# Nanobody interface with the UPF0235 protein HZ993_11205

A phenylalanine on a β-strand is the landmark of this site on HZ993_11205, a bacterial UPF0235 protein. The binder is a nanobody. All structures and binding changes described here come from computer prediction, with no laboratory measurement behind them.

Target sequence: MTPSRPRNATGDTFFAWDGDTLVVNILGKPAASKDAIGKPMGTQLKVSVTAAPKDGKATDHMVRFLAPLFGVAVADIEVVFGQESIHKQLRIKAPKKLPAVFSV

Starting nanobody: QVQLVESGGGLVQAGGTLKLSCAASGSIFSIYEMAWYRQAPGKQRELVASISSSGITSYADSVKGRFTISKDNAENTLYLRMNSLKPEDTAVYYCKASRMRGGRLTEYWGQGTQVTVSS

A model of the two together, with the target as the first chain:
Amino acid sequence: MTPSRPRNATGDTFFAWDGDTLVVNILGKPAASKDAIGKPMGTQLKVSVTAAPKDGKATDHMVRFLAPLFGVAVADIEVVFGQESIHKQLRIKAPKKLPAVFSV
Amino acid sequence: QVQLVESGGGLVQAGGTLKLSCAASGSIFSIYEMAWYRQAPGKQRELVASISSSGITSYADSVKGRFTISKDNAENTLYLRMNSLKPEDTAVYYCKASRMRGGRLTEYWGQGTQVTVSS
Repeated sequence: MTPSRPRNATGDTFFAWDGDTLVVNILGKPAASKDAIGKPMGTQLKVSVTAAPKDGKATDHMVRFLAPLFGVAVADIEVVFGQESIHKQLRIKAPKKLPAVFSV
Repeated sequence: QVQLVESGGGLVQAGGTLKLSCAASGSIFSIYEMAWYRQAPGKQRELVASISSSGITSYADSVKGRFTISKDNAENTLYLRMNSLKPEDTAVYYCKASRMRGGRLTEYWGQGTQVTVSS
């Protein structure tokens, strides 16, 4: 799919800014073949991680995977909810860079 | 502006059931994500359950199988049915409405209702 005609914003987003903090709704895919940021799925962003979904370890792994992609430390990412759920919300303090999915 | 008012809290024995309600004053209730949070003394506020505008639910692991979130869009009311209550469920329960639109976050919080579960 070429991006020559990106879809217009539908109004609702999978993310929002709260001051300099980026709030992101996540649909987690644990035990995946690779760590990856996927496509938005409605009001959630799909994120895959290789870690198994046990005792919040997949979420901890996800936070470690995401931190460098946003140019922040692990401590700058708060899991608001979903430590042990595939449906998560993260708060990312003062990201210094953004993955491409946020630019559309 | 959306105003949220919780009700249905109280004192209940372990193993008991309560049903919380959250009445919303706004006419656009069906487009908001709705959630229940709770805060026990000395602890951080934590999510209990959420329901998206389209009806997708999420639960904290500590309440899965015991609590059910639901809503009635026509009545602008959010519910939390709490079964098999434990002393660990003792907290002030808050209703939240939120929406992420155009990259902007809008949140409204209720004042809370106390739930106390005795052993």

Numbering runs sequentially along each chain, without an antibody scheme. At the start, the nanobody's framework Leu47 rests on target Phe81, and CDR2 Ile56 on target His87. CDR3 follows the target's Gly11–Thr13 loop and the strand leading to Asp18. Each mutant is compared with the parent, meaning the best design so far.

## CDR3 along the loop and strand

M100Y is predicted to impair binding. The parent's Met100 lies against target Phe15, Ala16, Val23 and Asn25, with its backbone hydrogen-bonded to that of Thr13. The mutant docks differently, and Tyr100 meets target Asp60, Val63, Val74 and Val79 instead. A rigid ring may not fit where the flexible methionine does.

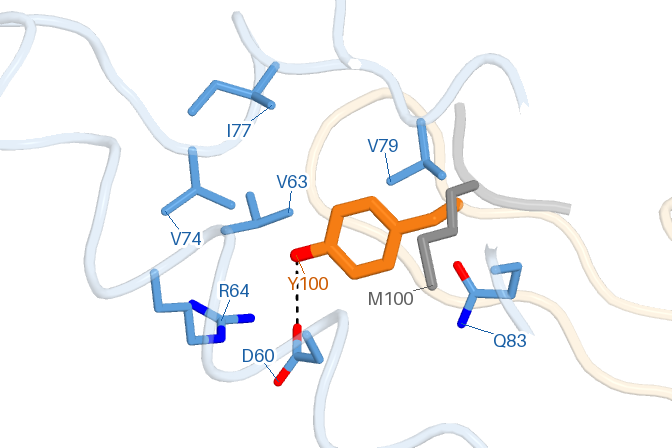
M100Y near target Asp60, Val63, Val74 and Val79, with the old binder laid onto the new pose, the old side chain gray, the new one orange and target residues blue. Only one of the repeated predictions is pictured each time, with dashes for its possible hydrogen bonds; the text counts only contacts that most of the models share.

With M100H, computed binding goes down sharply. No reliable pose emerges to replace the methionine's contacts. Histidine is smaller than tyrosine but also a polar ring, which suggests that this largely nonpolar patch prefers a pliable, greasy chain.

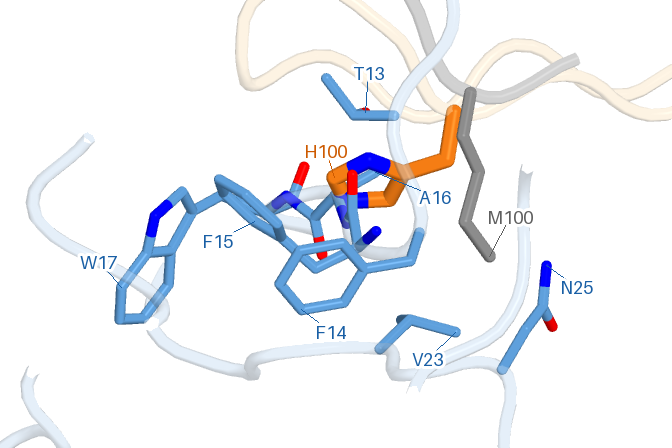
M100H laid onto the earlier design's pose, by target Phe15, Ala16, Val23 and Asn25.

R99F comes out far behind in the prediction. Arg99 forms a salt bridge with target Asp12, which phenylalanine cannot do, and the mutant has no dependable placement. The charge pair may help hold CDR3 against the loop.

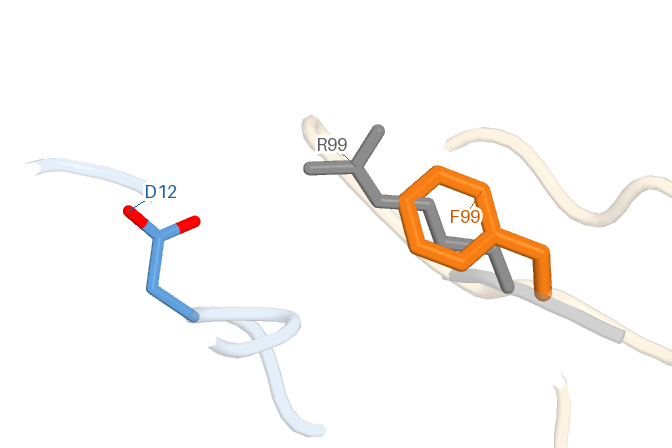
R99F with target Asp12.

G102Y is predicted to improve binding. Gly102 makes a backbone-to-backbone hydrogen bond with target Gly11. Tyr102 keeps it and adds contact with Pro3, Pro6 and Gly11. Aromatic rings sit well against prolines and exposed backbone, so the added surface plausibly explains the gain. This mutant becomes the parent.

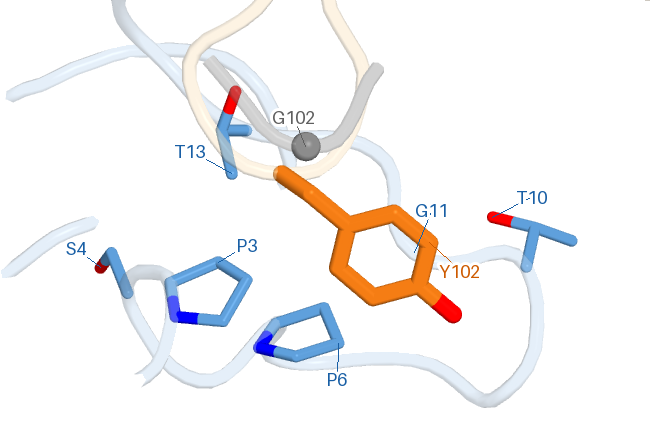
G102Y with target Pro3, Pro6 and Gly11.

The modelled interface deteriorates with R101A. In the current parent, Arg101 hydrogen-bonds to the backbone of target Thr10 and lies along Gly11 and Asp12. Alanine only grazes this loop. Nanobody Arg99 picks up a bond to the Thr10 backbone, apparently too little to compensate.

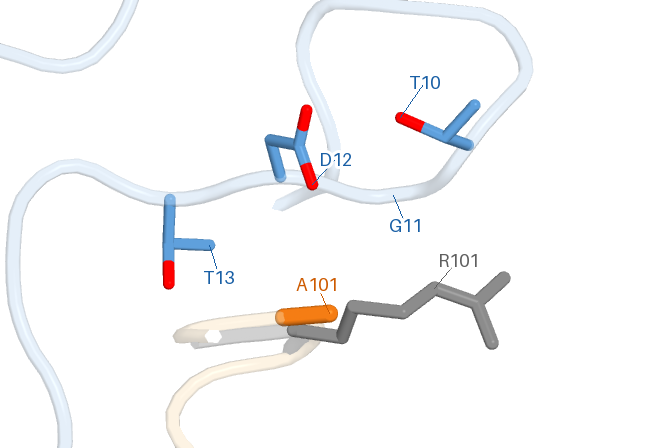
R101A beside target Thr10, Gly11, Asp12 and Thr13.

L105Y sends computed binding far down. Leu105 rests against target Asp18, whereas Tyr105 ends up at Lys57 and Gln83 in a different pose. The larger ring may be hard to accommodate in the original arrangement.

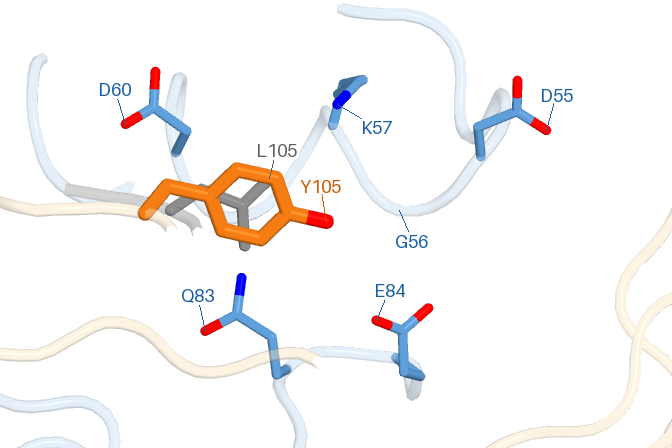
L105Y near target Lys57 and Gln83, with the old binder laid onto the new pose.

## The Phe81 face and the Asp12 loop

E33V is predicted to impair binding severely. Glu33, in CDR1, only brushes target Phe81 and Gln89, and Val33 makes no consistent contact. Such light contacts do not explain so large a loss.

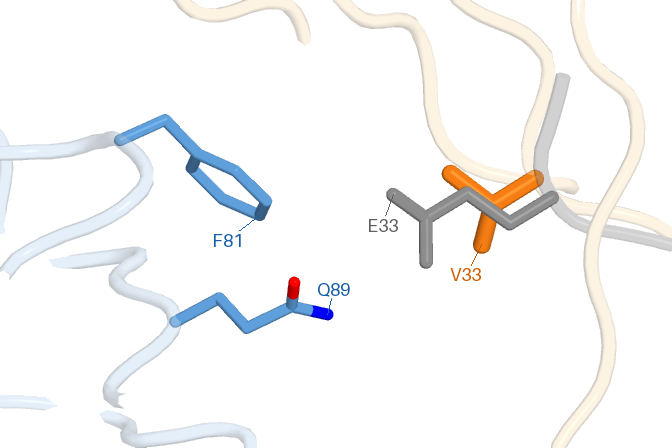
E33V with target Phe81 and Gln89.

Under R99M, the modelled interface deteriorates greatly, and the complex cannot be placed with confidence. Methionine keeps much of arginine's length and flexibility but cannot form the salt bridge to target Asp12. Together with R99F, this points to the positive charge as the important feature.

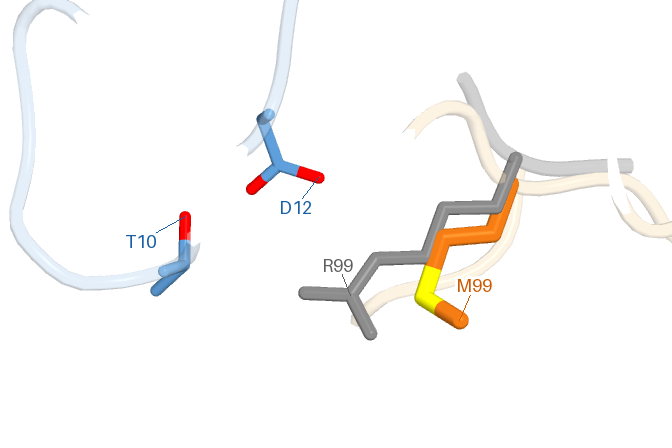
R99M laid onto the earlier design's pose, near target Thr10 and Asp12.

S50T comes out ahead in the prediction. Ser50, in CDR2, scarcely reaches target Phe81, while Thr50 sits against it. Threonine retains the hydroxyl and adds a methyl group, which probably fills a small gap beside the ring. The parent now carries S50T/G102Y.

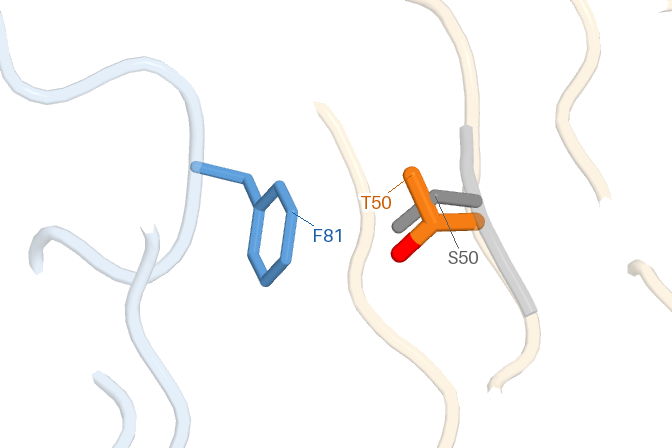
S50T with target Phe81.

R101Q leaves computed binding about the same. Gln101 preserves the hydrogen bond to the target's Thr10 backbone and the contact with Gly11, though not the contact with Asp12. A long hydrogen-bond donor seems sufficient here, even without charge. The parent keeps Arg101.

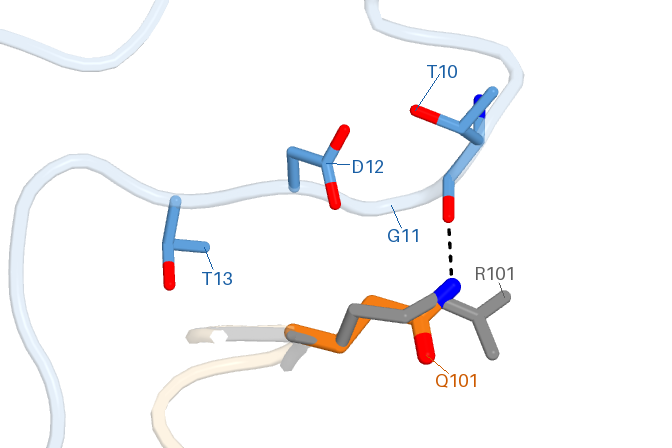
R101Q beside target Thr10, Gly11 and Asp12.

R101S falls behind the parent in the prediction. Serine hydrogen-bonds to the backbone of target Gly11 instead of Thr10 and gives up arginine's packing along the loop. Like alanine, it is probably too short.

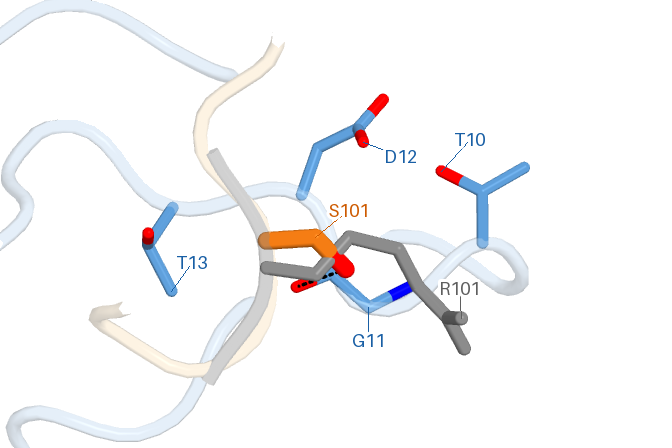
R101S beside target Thr10, Gly11 and Asp12.

Computed binding drops steeply with S58I. The parent's Ser58, in CDR2, sits against target Phe81. Ile58 instead meets Pro3, Ser85 and His87 as the nanobody adopts another pose. There may be no room for a bulky, branched side chain at the original spot.

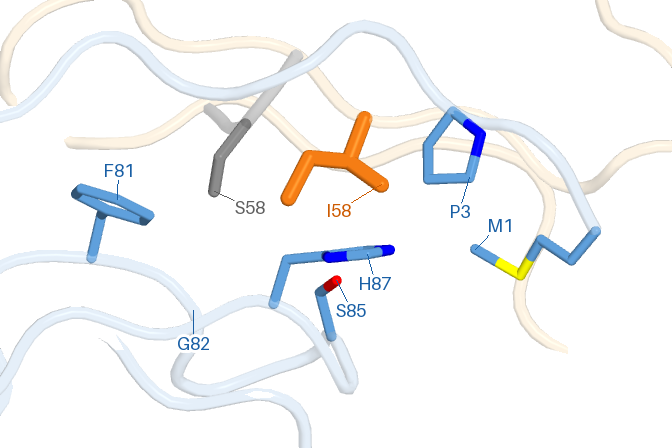
S58I with target Pro3, Phe81, Ser85 and His87.

## The middle of CDR3 and the CDR2 edge

R101Y is predicted to weaken binding greatly. Arginine's contacts with target Thr10, Gly11 and Asp12 disappear, and tyrosine finds no lasting partner. The pose shifts, and nanobody Leu47 loses the contact it has with target Val80 in the parent. A stiff ring presumably cannot follow the loop as arginine and glutamine do.

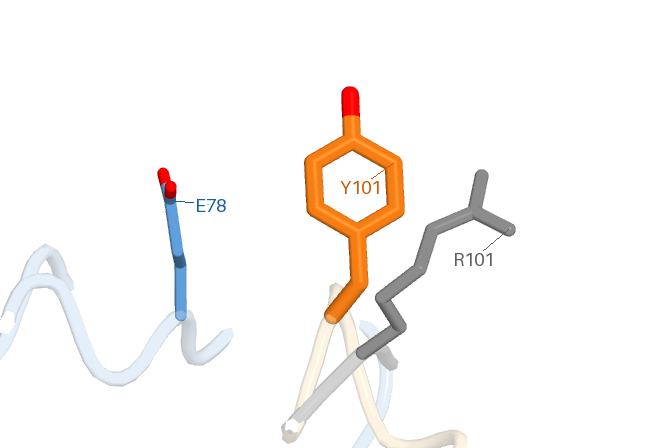
R101Y with target Glu78, the old binder laid onto the new pose.

For G103W, the modelled interface deteriorates drastically. The backbone of Gly103 hydrogen-bonds to target Thr13 and to the backbone of Trp17, whereas the mutant yields no trustworthy pose. So close an approach probably leaves no space for an indole, and may also need glycine's backbone freedom.

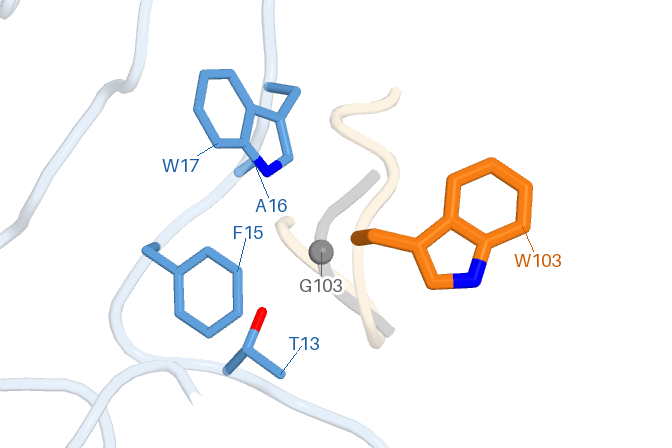
G103W laid onto the earlier design's pose, by target Thr13, Phe15, Ala16 and Trp17.

I56Y comes out level with the parent in the prediction. Both isoleucine and tyrosine lean on target His87, so the ring appears to be tolerated without adding anything. Ile56 stays.

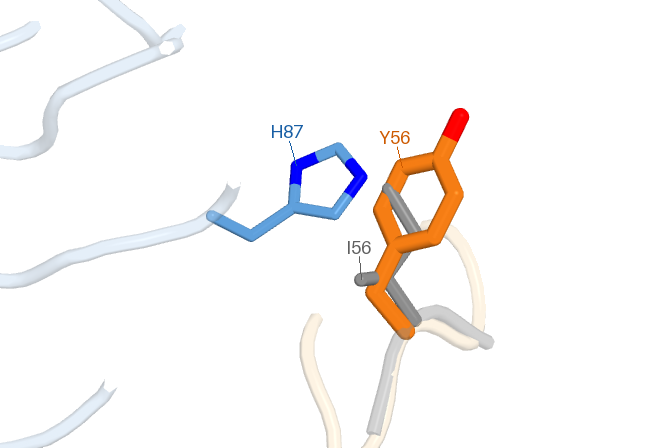
I56Y with target His87.

With R104L, computed binding goes down a long way, and no convincing pose remains. Arg104 makes only glancing contact with target Ala16, so its contacts leave the result unexplained. An effect on the shape of CDR3 is one possibility.

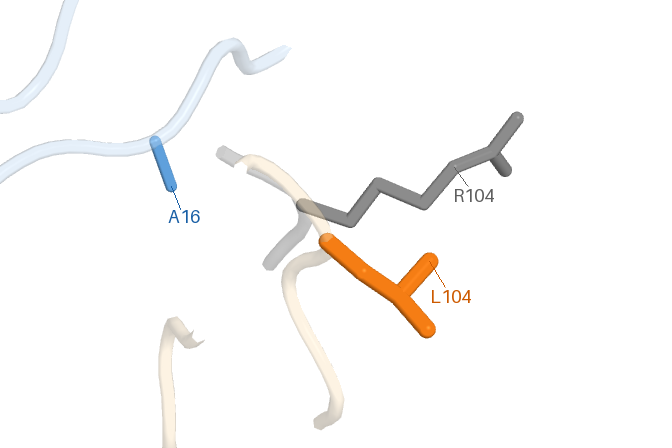
R104L laid onto the earlier design's pose, near target Ala16.

S58V ends up far behind in the prediction. Serine's contact with target Phe81 gives way to an uncertain placement of the whole nanobody. Valine, like isoleucine, is β-branched and lacks a hydroxyl, so either crowding or lost polarity could account for both results.

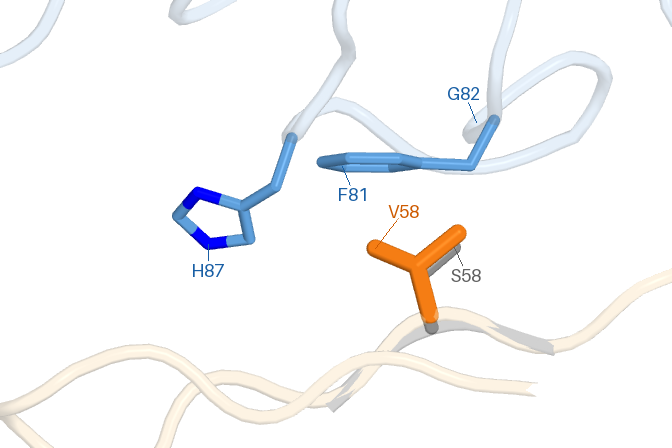
S58V laid onto the earlier design's pose, near target Phe81, Gly82 and His87.

## The whole interface

The best design is S50T/G102Y, which is predicted to bind far better than the starting nanobody. Its modelled interface is moderately confident.

Final nanobody: QVQLVESGGGLVQAGGTLKLSCAASGSIFSIYEMAWYRQAPGKQRELVATISSSGITSYADSVKGRFTISKDNAENTLYLRMNSLKPEDTAVYYCKASRMRYGRLTEYWGQGTQVTVSS

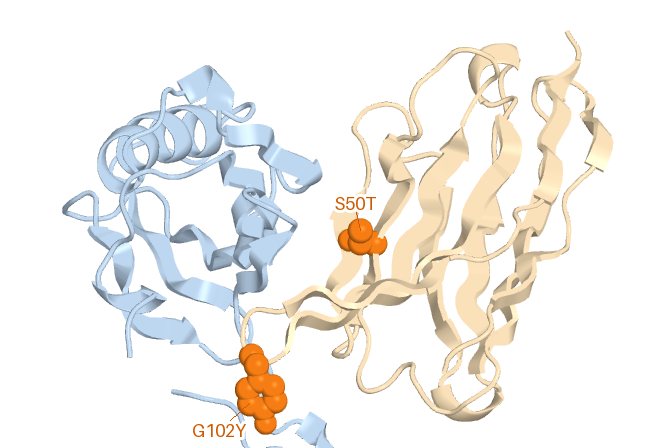
The whole final complex, with the target pale blue, the binder pale orange and the side chains that differ from the start as orange spheres.

Along the target's Thr10–Asp18 stretch, the predictions favor a CDR3 that combines backbone hydrogen bonds with specific side chains. They favor Arg99 opposite target Asp12, flexible Met100 on the Phe15, Ala16 and Val23 patch, and a long donor at 101, arginine or glutamine, reaching the Thr10 backbone. Position 102 benefits from tyrosine, which covers target Gly11 in the final model, although its proline contacts do not persist there. Glycine is preferred at 103, by target Thr13 and Trp17, and leucine at 105, by Asp18.

Around target Phe81, the predictions favor a close fit from the nanobody's Leu47, Thr50 and small Ser58, with either isoleucine or tyrosine at 56 against target His87. Nanobody Asp61 remains near the like-charged target Glu84, and no mutation tests that pairing.

The predictions argue against uncharged hydrophobic residues at nanobody position 99, aromatic rings at 100, 101, 103 and 105, short side chains at 101, and branched hydrophobic residues at 58. They also favor keeping Glu33 and Arg104, despite how little either touches the target.